The surface this nanobody covers is a patch of strands, loops and a short stretch of helix, where exposed hydrophobic side chains lie among polar and charged ones. It belongs to the EIIB type-1 domain of the PTS system beta-glucoside-specific EIIBCA component from Dickeya chrysanthemi.

Target sequence: MNYETLASEIRDGVGGQENIISVIHCATRLRFKLRDNTNANADALKNNPGIIMVVESGGQFQVVVGNQVADVYQALLSLDGMARFS

Starting nanobody: EVQLVESGGGLVQPGGSLTLSCAASGSTISDYIMAWYRQAPGKKRELVAGITGDGTTNYMDSVKGRFTISRDNAKNSVYLQMNSLRAEDTAVYYCTALEDYEGLTIAEYYWGQGTLVTVSS

Co-folded model of the target and the binder:
């Protein structure tokens, strides 16, 4: 799996870095707080082969990536302009 | 450890229907994300549908409106209802279970052995 590519697609799918307030992860999911959920492209994310599902719950926009989520999260923070979310 | 056994595959004509079943043992699956993947000859394995423990579902675009994932936690089982089948749905279908407990730091991921679905006129 190319985690850098998947991370870039997730950043774009949630509306880009300007739409992200914060991101954390659990054992399976990236958990975003977004400025505006309507700027996210949930359909593009749902069709990404690296993503199991997208869930909007508890004020979070959640991207379920599975047990490789820590690697995807590190790749996400390594993208240009994303280190500020660490 | 969770063991997953798929069944219900077979030969069906285009436009037909099949129900795939996935029986889990070893642990209850109520706090697992369950999913169906498929792999056609010469193609990469792809996610078909997923369902969370609380019943939230996602589907790939090519199966939306035709396939329905469901779970029956009392029977420790997951199903894929497949309607309006097409030749491109021919594949080996795999059931998967991914741990999804609150507070979990490492999630285990389990795969079944697969069941073959052939759609041919």
């Amino acid at each position: 799996m190319n985690y850098e590519t998947l991370a870039s697609e997730i950043r774009d799918g949630v509306g880009g870095q300007e739409n992200i307030i914060s991101v954390i992860h659990c054992a399976t999911r990236l958990r975003f707080k977004l400025r505006d959920n309507t700027n996210a492209n949930a359909d593009a994310l749902k069709n990404n082969p690296g993503i199991i599902m997208v869930v909007e719950s508890g004020g979070q926009f959640q991207v379920v990536v599975g047990n490789q989520v820590a690697d995807v999260y590190q790749a996400l923070l390594s993208l240009d302009g994303m280190a500020r979310f660490s | 450890e969770v063991q997953l056994v798929e069944s219900g595959g077979g030969l069906v004509q285009p436009g037909g229907s099949l129900t795939l079943s996935c029986a889990a043992s070893g642990s209850t699956i109520s706090d697992y994300i369950m999913a169906w993947y498929r792999q056609a000859p010469g193609k990469k394995r792809e996610l078909v549908a997923g369902i969370t423990g609380d019943g939230t579902t996602n589907y790939m675009d090519s199966v939306k409106g035709r396939f329905t994932i469901s779970r029956d936690n009392a029977k420790n089982s997951v199903y894929l209802q497949m309607n309006s089948l097409r030749a491109e749905d021919t594949a080996v279908y795999y059931c998967t279970a991914l741990e999804d407990y609150e507070g979990l730091t490492i999630a285990e991921y389990y795969w079944g052995q697969g069941t073959l679905v052939t759609v041919s006129s």

Residues are numbered sequentially along each chain, without an antibody numbering scheme. Nothing here is measured; structures and outcomes alike are computed predictions. Each variant is compared with its parent, the best design up to that point.

The first mutation, T52S, removes a methyl group from CDR2, where the binder's Thr52 rests on Met53 in a target strand. The predicted effect on affinity is beneficial, and the variant becomes the parent. Ser52 keeps that contact, while binder Asn58 trades a hydrogen bond to the backbone of target Val54 for bonds to that of Lys46 and Ile52. Binder Met60 also meets target Asn47. The smaller side chain may let CDR2 settle more comfortably.

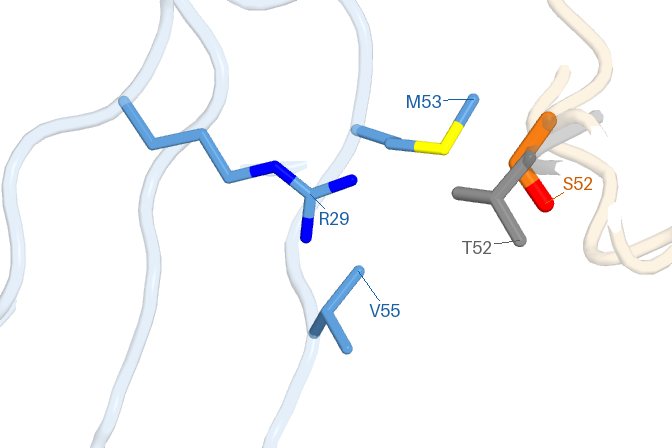
T52S near target Arg29, Met53 and Val55, with the old side chain gray, the new one orange and target residues blue. Each close-up shows one of several predicted models, with close polar atoms joined by dashes; the text follows the consensus of the predictions, so the two can differ.

T105P replaces a CDR3 threonine that only grazes target Ala27. The variant's modelled affinity decreases, and the parent stands. Pro105 makes no lasting contact, and its ring may restrict the loop's backbone unfavorably.

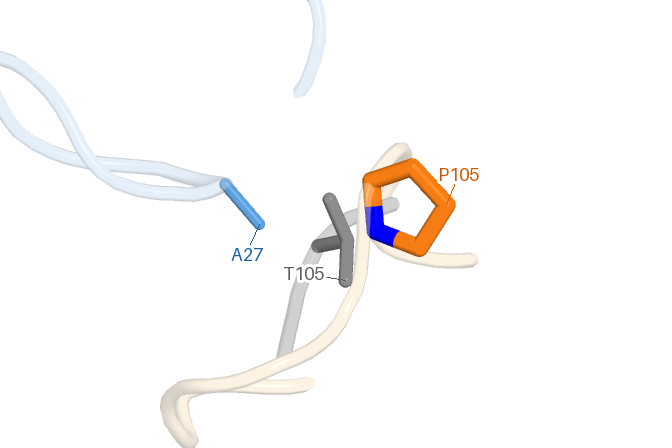
T105P beside target Ala27.

I51L exchanges isomers in CDR2, where Ile51 brushes target Met53. By computation this looks like a downgrade, and it is dropped. Leu51 touches the methionine just as lightly, so the contacts leave the loss unexplained.

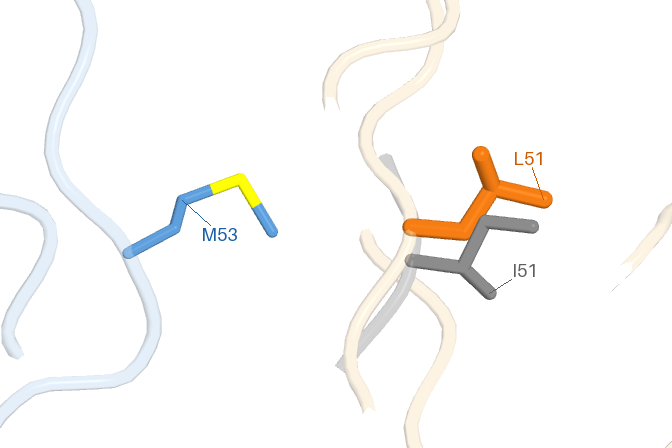
I51L beside target Met53.

N58W and Y109H come together. In CDR2, Asn58 bonds to the target backbone and lies against target Lys46 and Met53; in CDR3, Tyr109 leans on target Asn67. The expected consequence is greatly weakened binding, and neither mutation is kept. The nanobody can no longer be placed reliably. Tryptophan cannot reproduce the amide's hydrogen bonding, a plausible cause, though the pair does not separate the two effects.

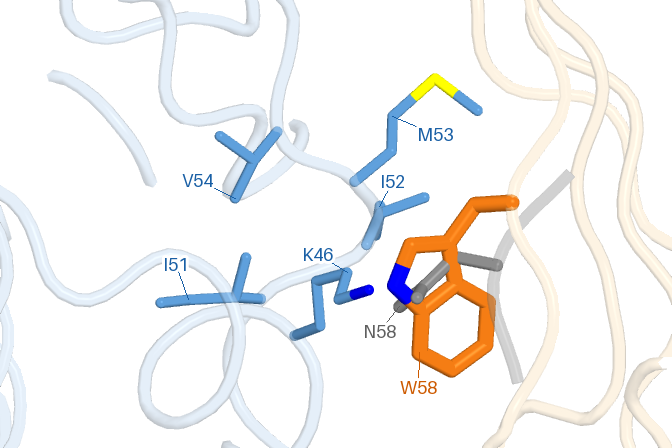
N58W among target Lys46, Ile51, Ile52, Met53 and Val54.

N58Y alone puts an aromatic ring in place of the amide that bonds to the backbone of target Lys46 and Ile52. Its predicted effect on affinity is severely detrimental, so Asn58 stays. Again no dependable binding geometry emerges, which could reflect added bulk, lost hydrogen bonds or both.

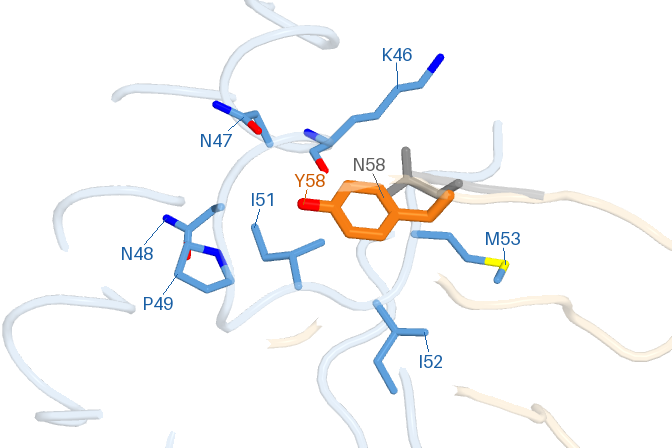
N58Y laid onto the parent's pose, with target Lys46, Asn47, Asn48, Pro49, Ile51, Ile52 and Met53.

Y109S removes the CDR3 ring that lies against Asn67 in a target loop. Computed affinity increases, and the mutation joins T52S in the parent. Ser109 hardly reaches that asparagine, and no new contact accounts for the gain. Tyrosine may simply be an imperfect fit here.

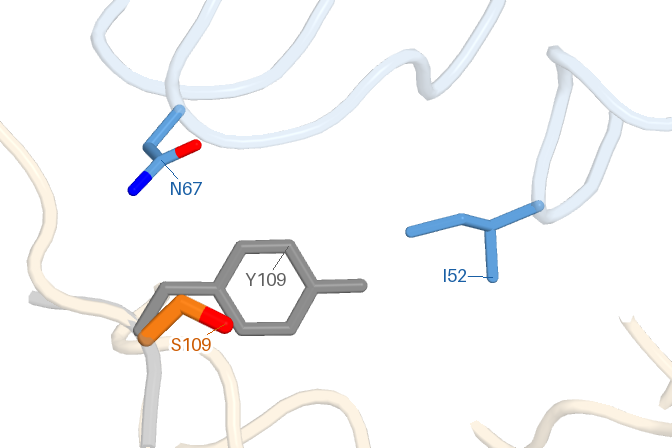
Y109S near target Ile52 and Asn67.

N58V substitutes a compact, nonpolar side chain for the asparagine bonded to the target backbone. In the model this looks like a major downgrade, and the parent is retained. The complex has no well-defined arrangement. Since valine fares as badly as the aromatics, bulk alone is an unlikely explanation; the common loss is an amide that can both donate and accept hydrogen bonds.

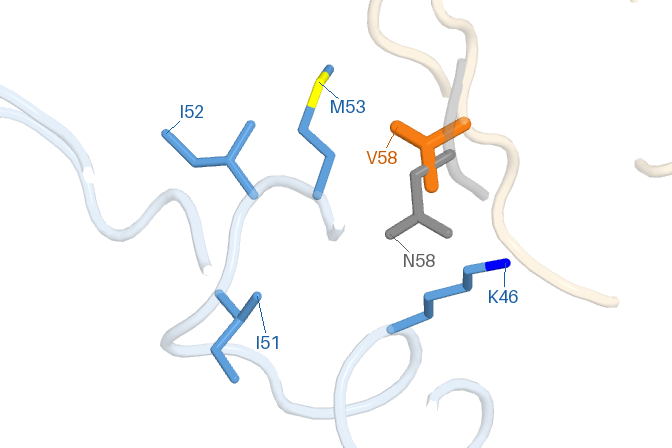
N58V among target Lys46, Ile51, Ile52 and Met53.

The next variant combines I51L, at the fringe of target Met53, with A107N, at a CDR3 alanine seated against target Ala27. Binding is predicted to weaken sharply, and both are discarded. Yet Asn107 bonds to the backbone of target Ala27 and contacts Asn67. Binder Glu102 gains a salt bridge to target Arg31, binder Ser109 a hydrogen bond to target Asn67, and binder Ile33 a contact with target Thr28. These additions do not explain the loss, and because I51L is unfavorable alone, A107N cannot take all the blame.

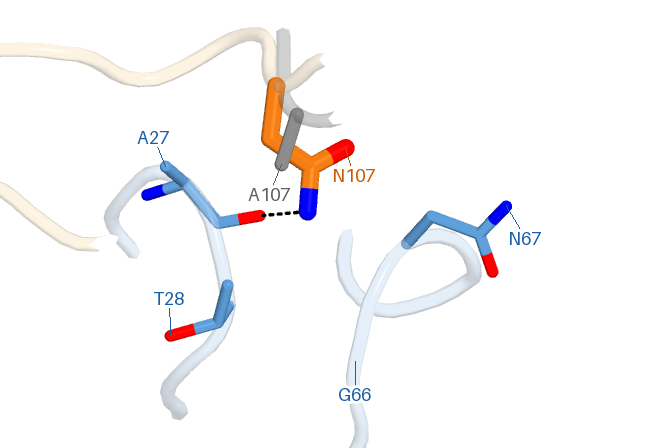
A107N with target Ala27, Thr28, Gly66 and Asn67.

E108L makes a CDR3 position hydrophobic where Glu108 skims target Asn67. The computed effect on affinity is strongly detrimental, leaving the parent unchanged. Leu108 remains peripheral; binder Ser109 gains a hydrogen bond to target Asn67, while binder Met60 parts from target Asn47. That distant change hints at a shift in seating but hardly explains so large a loss.

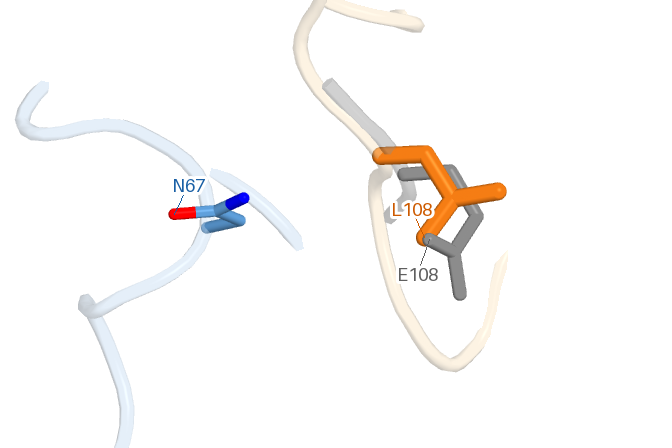
E108L beside target Asn67.

D31G and T105I alter a CDR1 aspartate with no persistent target contact and the CDR3 threonine at the edge of target Ala27. Predicted affinity is about maintained, and the parent is kept. Gly31 stays out of contact and Ile105 only grazes the alanine, consistent with neither side chain contributing much to the interface.

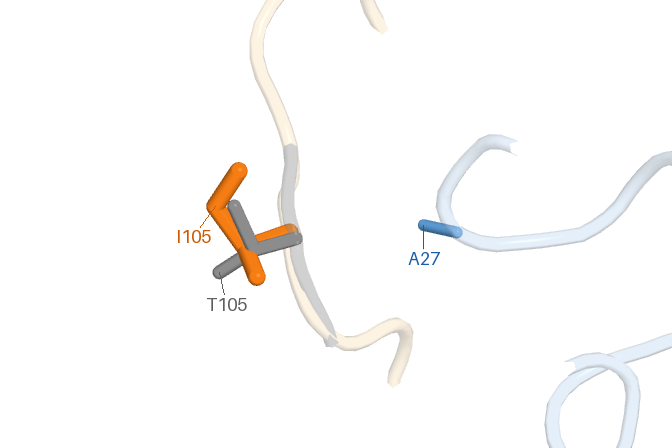
T105I beside target Ala27.

L98K introduces a charge where Leu98 of CDR3 nestles against Thr28 and Gly66 in the target's loops. The calculation points to a much poorer binder, and leucine stays. No trustworthy docked structure results, perhaps because lysine's charged tip would have to shed water without an acidic partner to compensate.

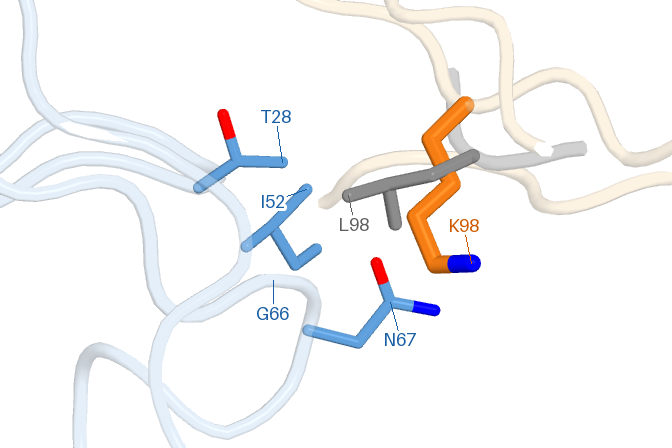
L98K among target Thr28, Ile52, Gly66 and Asn67.

D100R is paired with T105P in CDR3. Asp100 forms a hydrogen bond with target Thr28 and a salt bridge with target Arg29, while Thr105 brushes target Ala27. The modelled consequence is far weaker binding, and neither is carried forward. The nanobody's placement becomes uncertain. Reversing the charge opposite an arginine probably causes repulsion, although the proline already carries a penalty of its own.

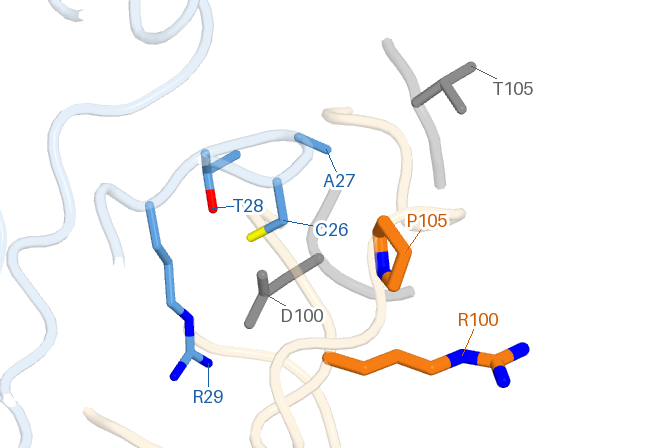
D100R and T105P with target Cys26, Ala27, Thr28 and Arg29.

E108Q and S109W change neighboring CDR3 residues, both in only glancing contact with target Asn67. The expected effect on affinity is beneficial, and both enter the parent. Gln108 stays marginal, but Trp109 spreads across target Ile52, Gly66 and Asn67, and the backbone of binder Ala107 gains a hydrogen bond to that asparagine. The indole may pay for its bulk by reaching surface that tyrosine leaves uncovered, though neither mutation is tested alone.

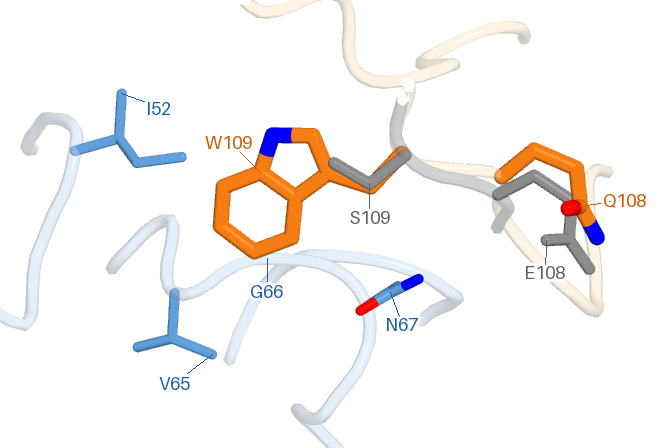
S109W and E108Q with target Ile52, Val65, Gly66 and Asn67.

L98T puts a shorter, more polar residue in place of the leucine lying on target Thr28 and Gly66. The variant's predicted affinity falls steeply, and it is set aside. Thr98 scarcely reaches target Thr28, and binder Ala107 loses its hydrogen bond. Binder Ile33 now meets target Ile52, and binder Leu104 bonds backbone to backbone with target Ala27, but these gains apparently cannot replace the leucine's packing.

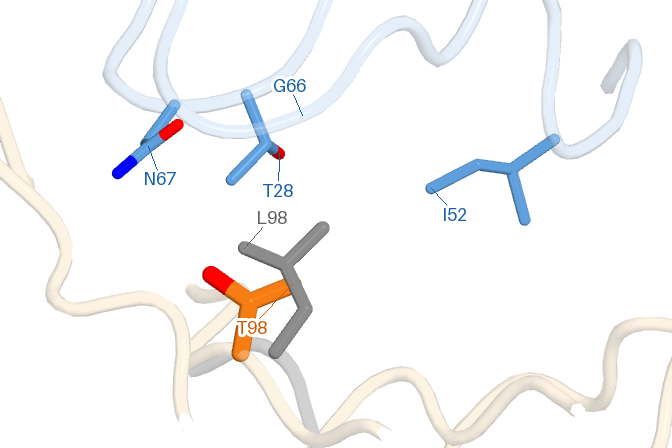
L98T among target Thr28, Ile52, Gly66 and Asn67.

L98I moves the branch point of the same side chain, again opposite target Thr28 and Gly66. As modelled, it looks like a downgrade, so Leu98 remains. Ile98 touches target Thr28 and Ile52 only lightly, and the binder's framework Leu47 loses its contact with the latter. With lysine, threonine and isoleucine all unfavorable, the site seems to select for shape as well as hydrophobicity.

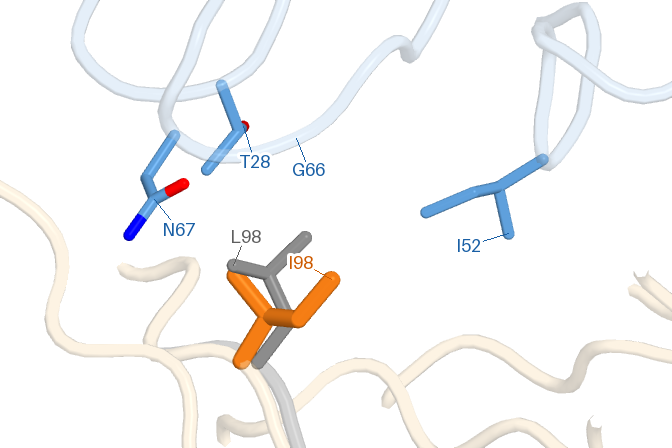
L98I among target Thr28, Ile52, Gly66 and Asn67.

S52R places a long cationic side chain where the binder's Ser52 sits against target Met53. The predicted consequence is much weaker binding, and serine is retained. Arg52 contacts target Met53 and Val55 but brings its charge close to target Arg29. Repulsion likely outweighs the extra packing.

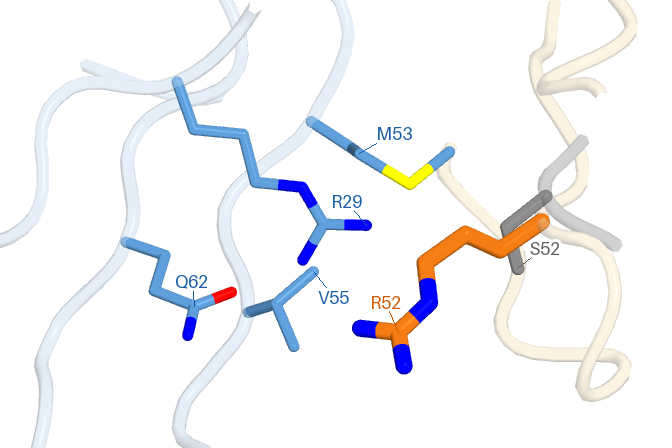
S52R with target Arg29, Met53, Val55 and Gln62.

D100S removes the CDR3 carboxylate that engages target Thr28 and Arg29. The computed effect on affinity is detrimental, and the parent stands. Ser100 holds no stable contact with the target. Together with the arginine variant, this suggests that the aspartate's salt bridge and hydrogen bond help secure the loop.

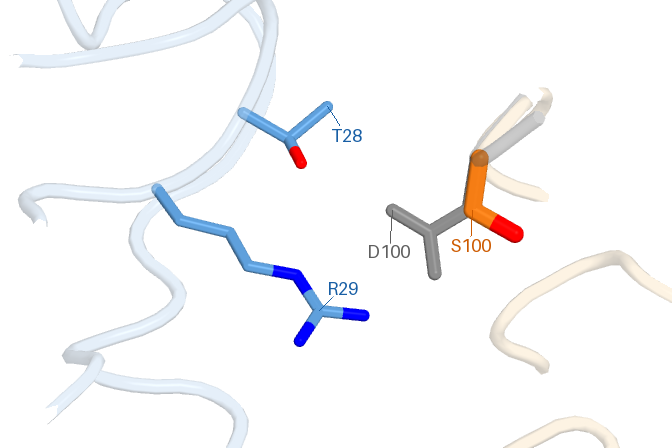
D100S beside target Thr28 and Arg29.

The best design overall carries T52S, E108Q and Y109W, the last reached by way of serine. It is predicted to bind far better than the starting nanobody, and its interface is modelled with confidence.

Final nanobody: EVQLVESGGGLVQPGGSLTLSCAASGSTISDYIMAWYRQAPGKKRELVAGISGDGTTNYMDSVKGRFTISRDNAKNSVYLQMNSLRAEDTAVYYCTALEDYEGLTIAQWYWGQGTLVTVSS

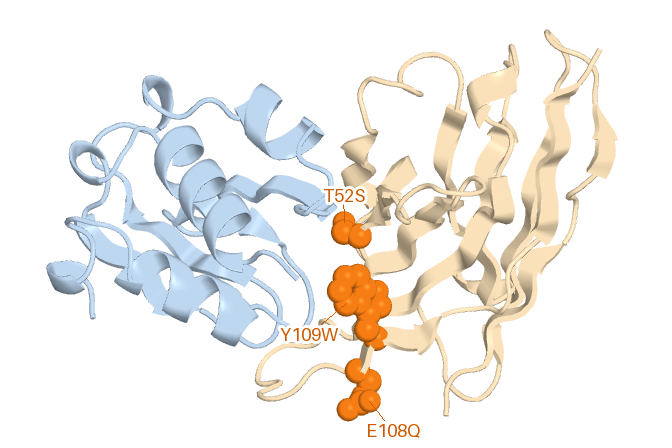
The final complex, with the target pale blue, the binder pale orange and side chains that differ from the start as orange spheres.

The predictions favor a binder that combines close packing with well-placed polar groups. In CDR2, that means a small, neutral serine at position 52 against target Met53, and asparagine at 58 to bond with the backbone of target Lys46 and Ile52. In CDR3, it means leucine at 98 against target Thr28 and Gly66, and aspartate at 100 opposite target Arg29. Tryptophan at 109, accompanied by glutamine at 108, is favored for covering target Ile52, Gly66 and Asn67. Framework residues, never varied here, extend the interface: Leu47 lies on target Ile52, and Met60 and Asp61 on target Asn47.

The same predictions disfavor positive charge near target Arg29, aromatic or nonpolar replacements for binder Asn58, and charged or beta-branched replacements for binder Leu98. They also argue against proline at binder position 105 and leucine at 51 or 108, although these positions lie at the very edge of the contact. Added contacts are not enough by themselves, since several variants gain them and still lose predicted affinity.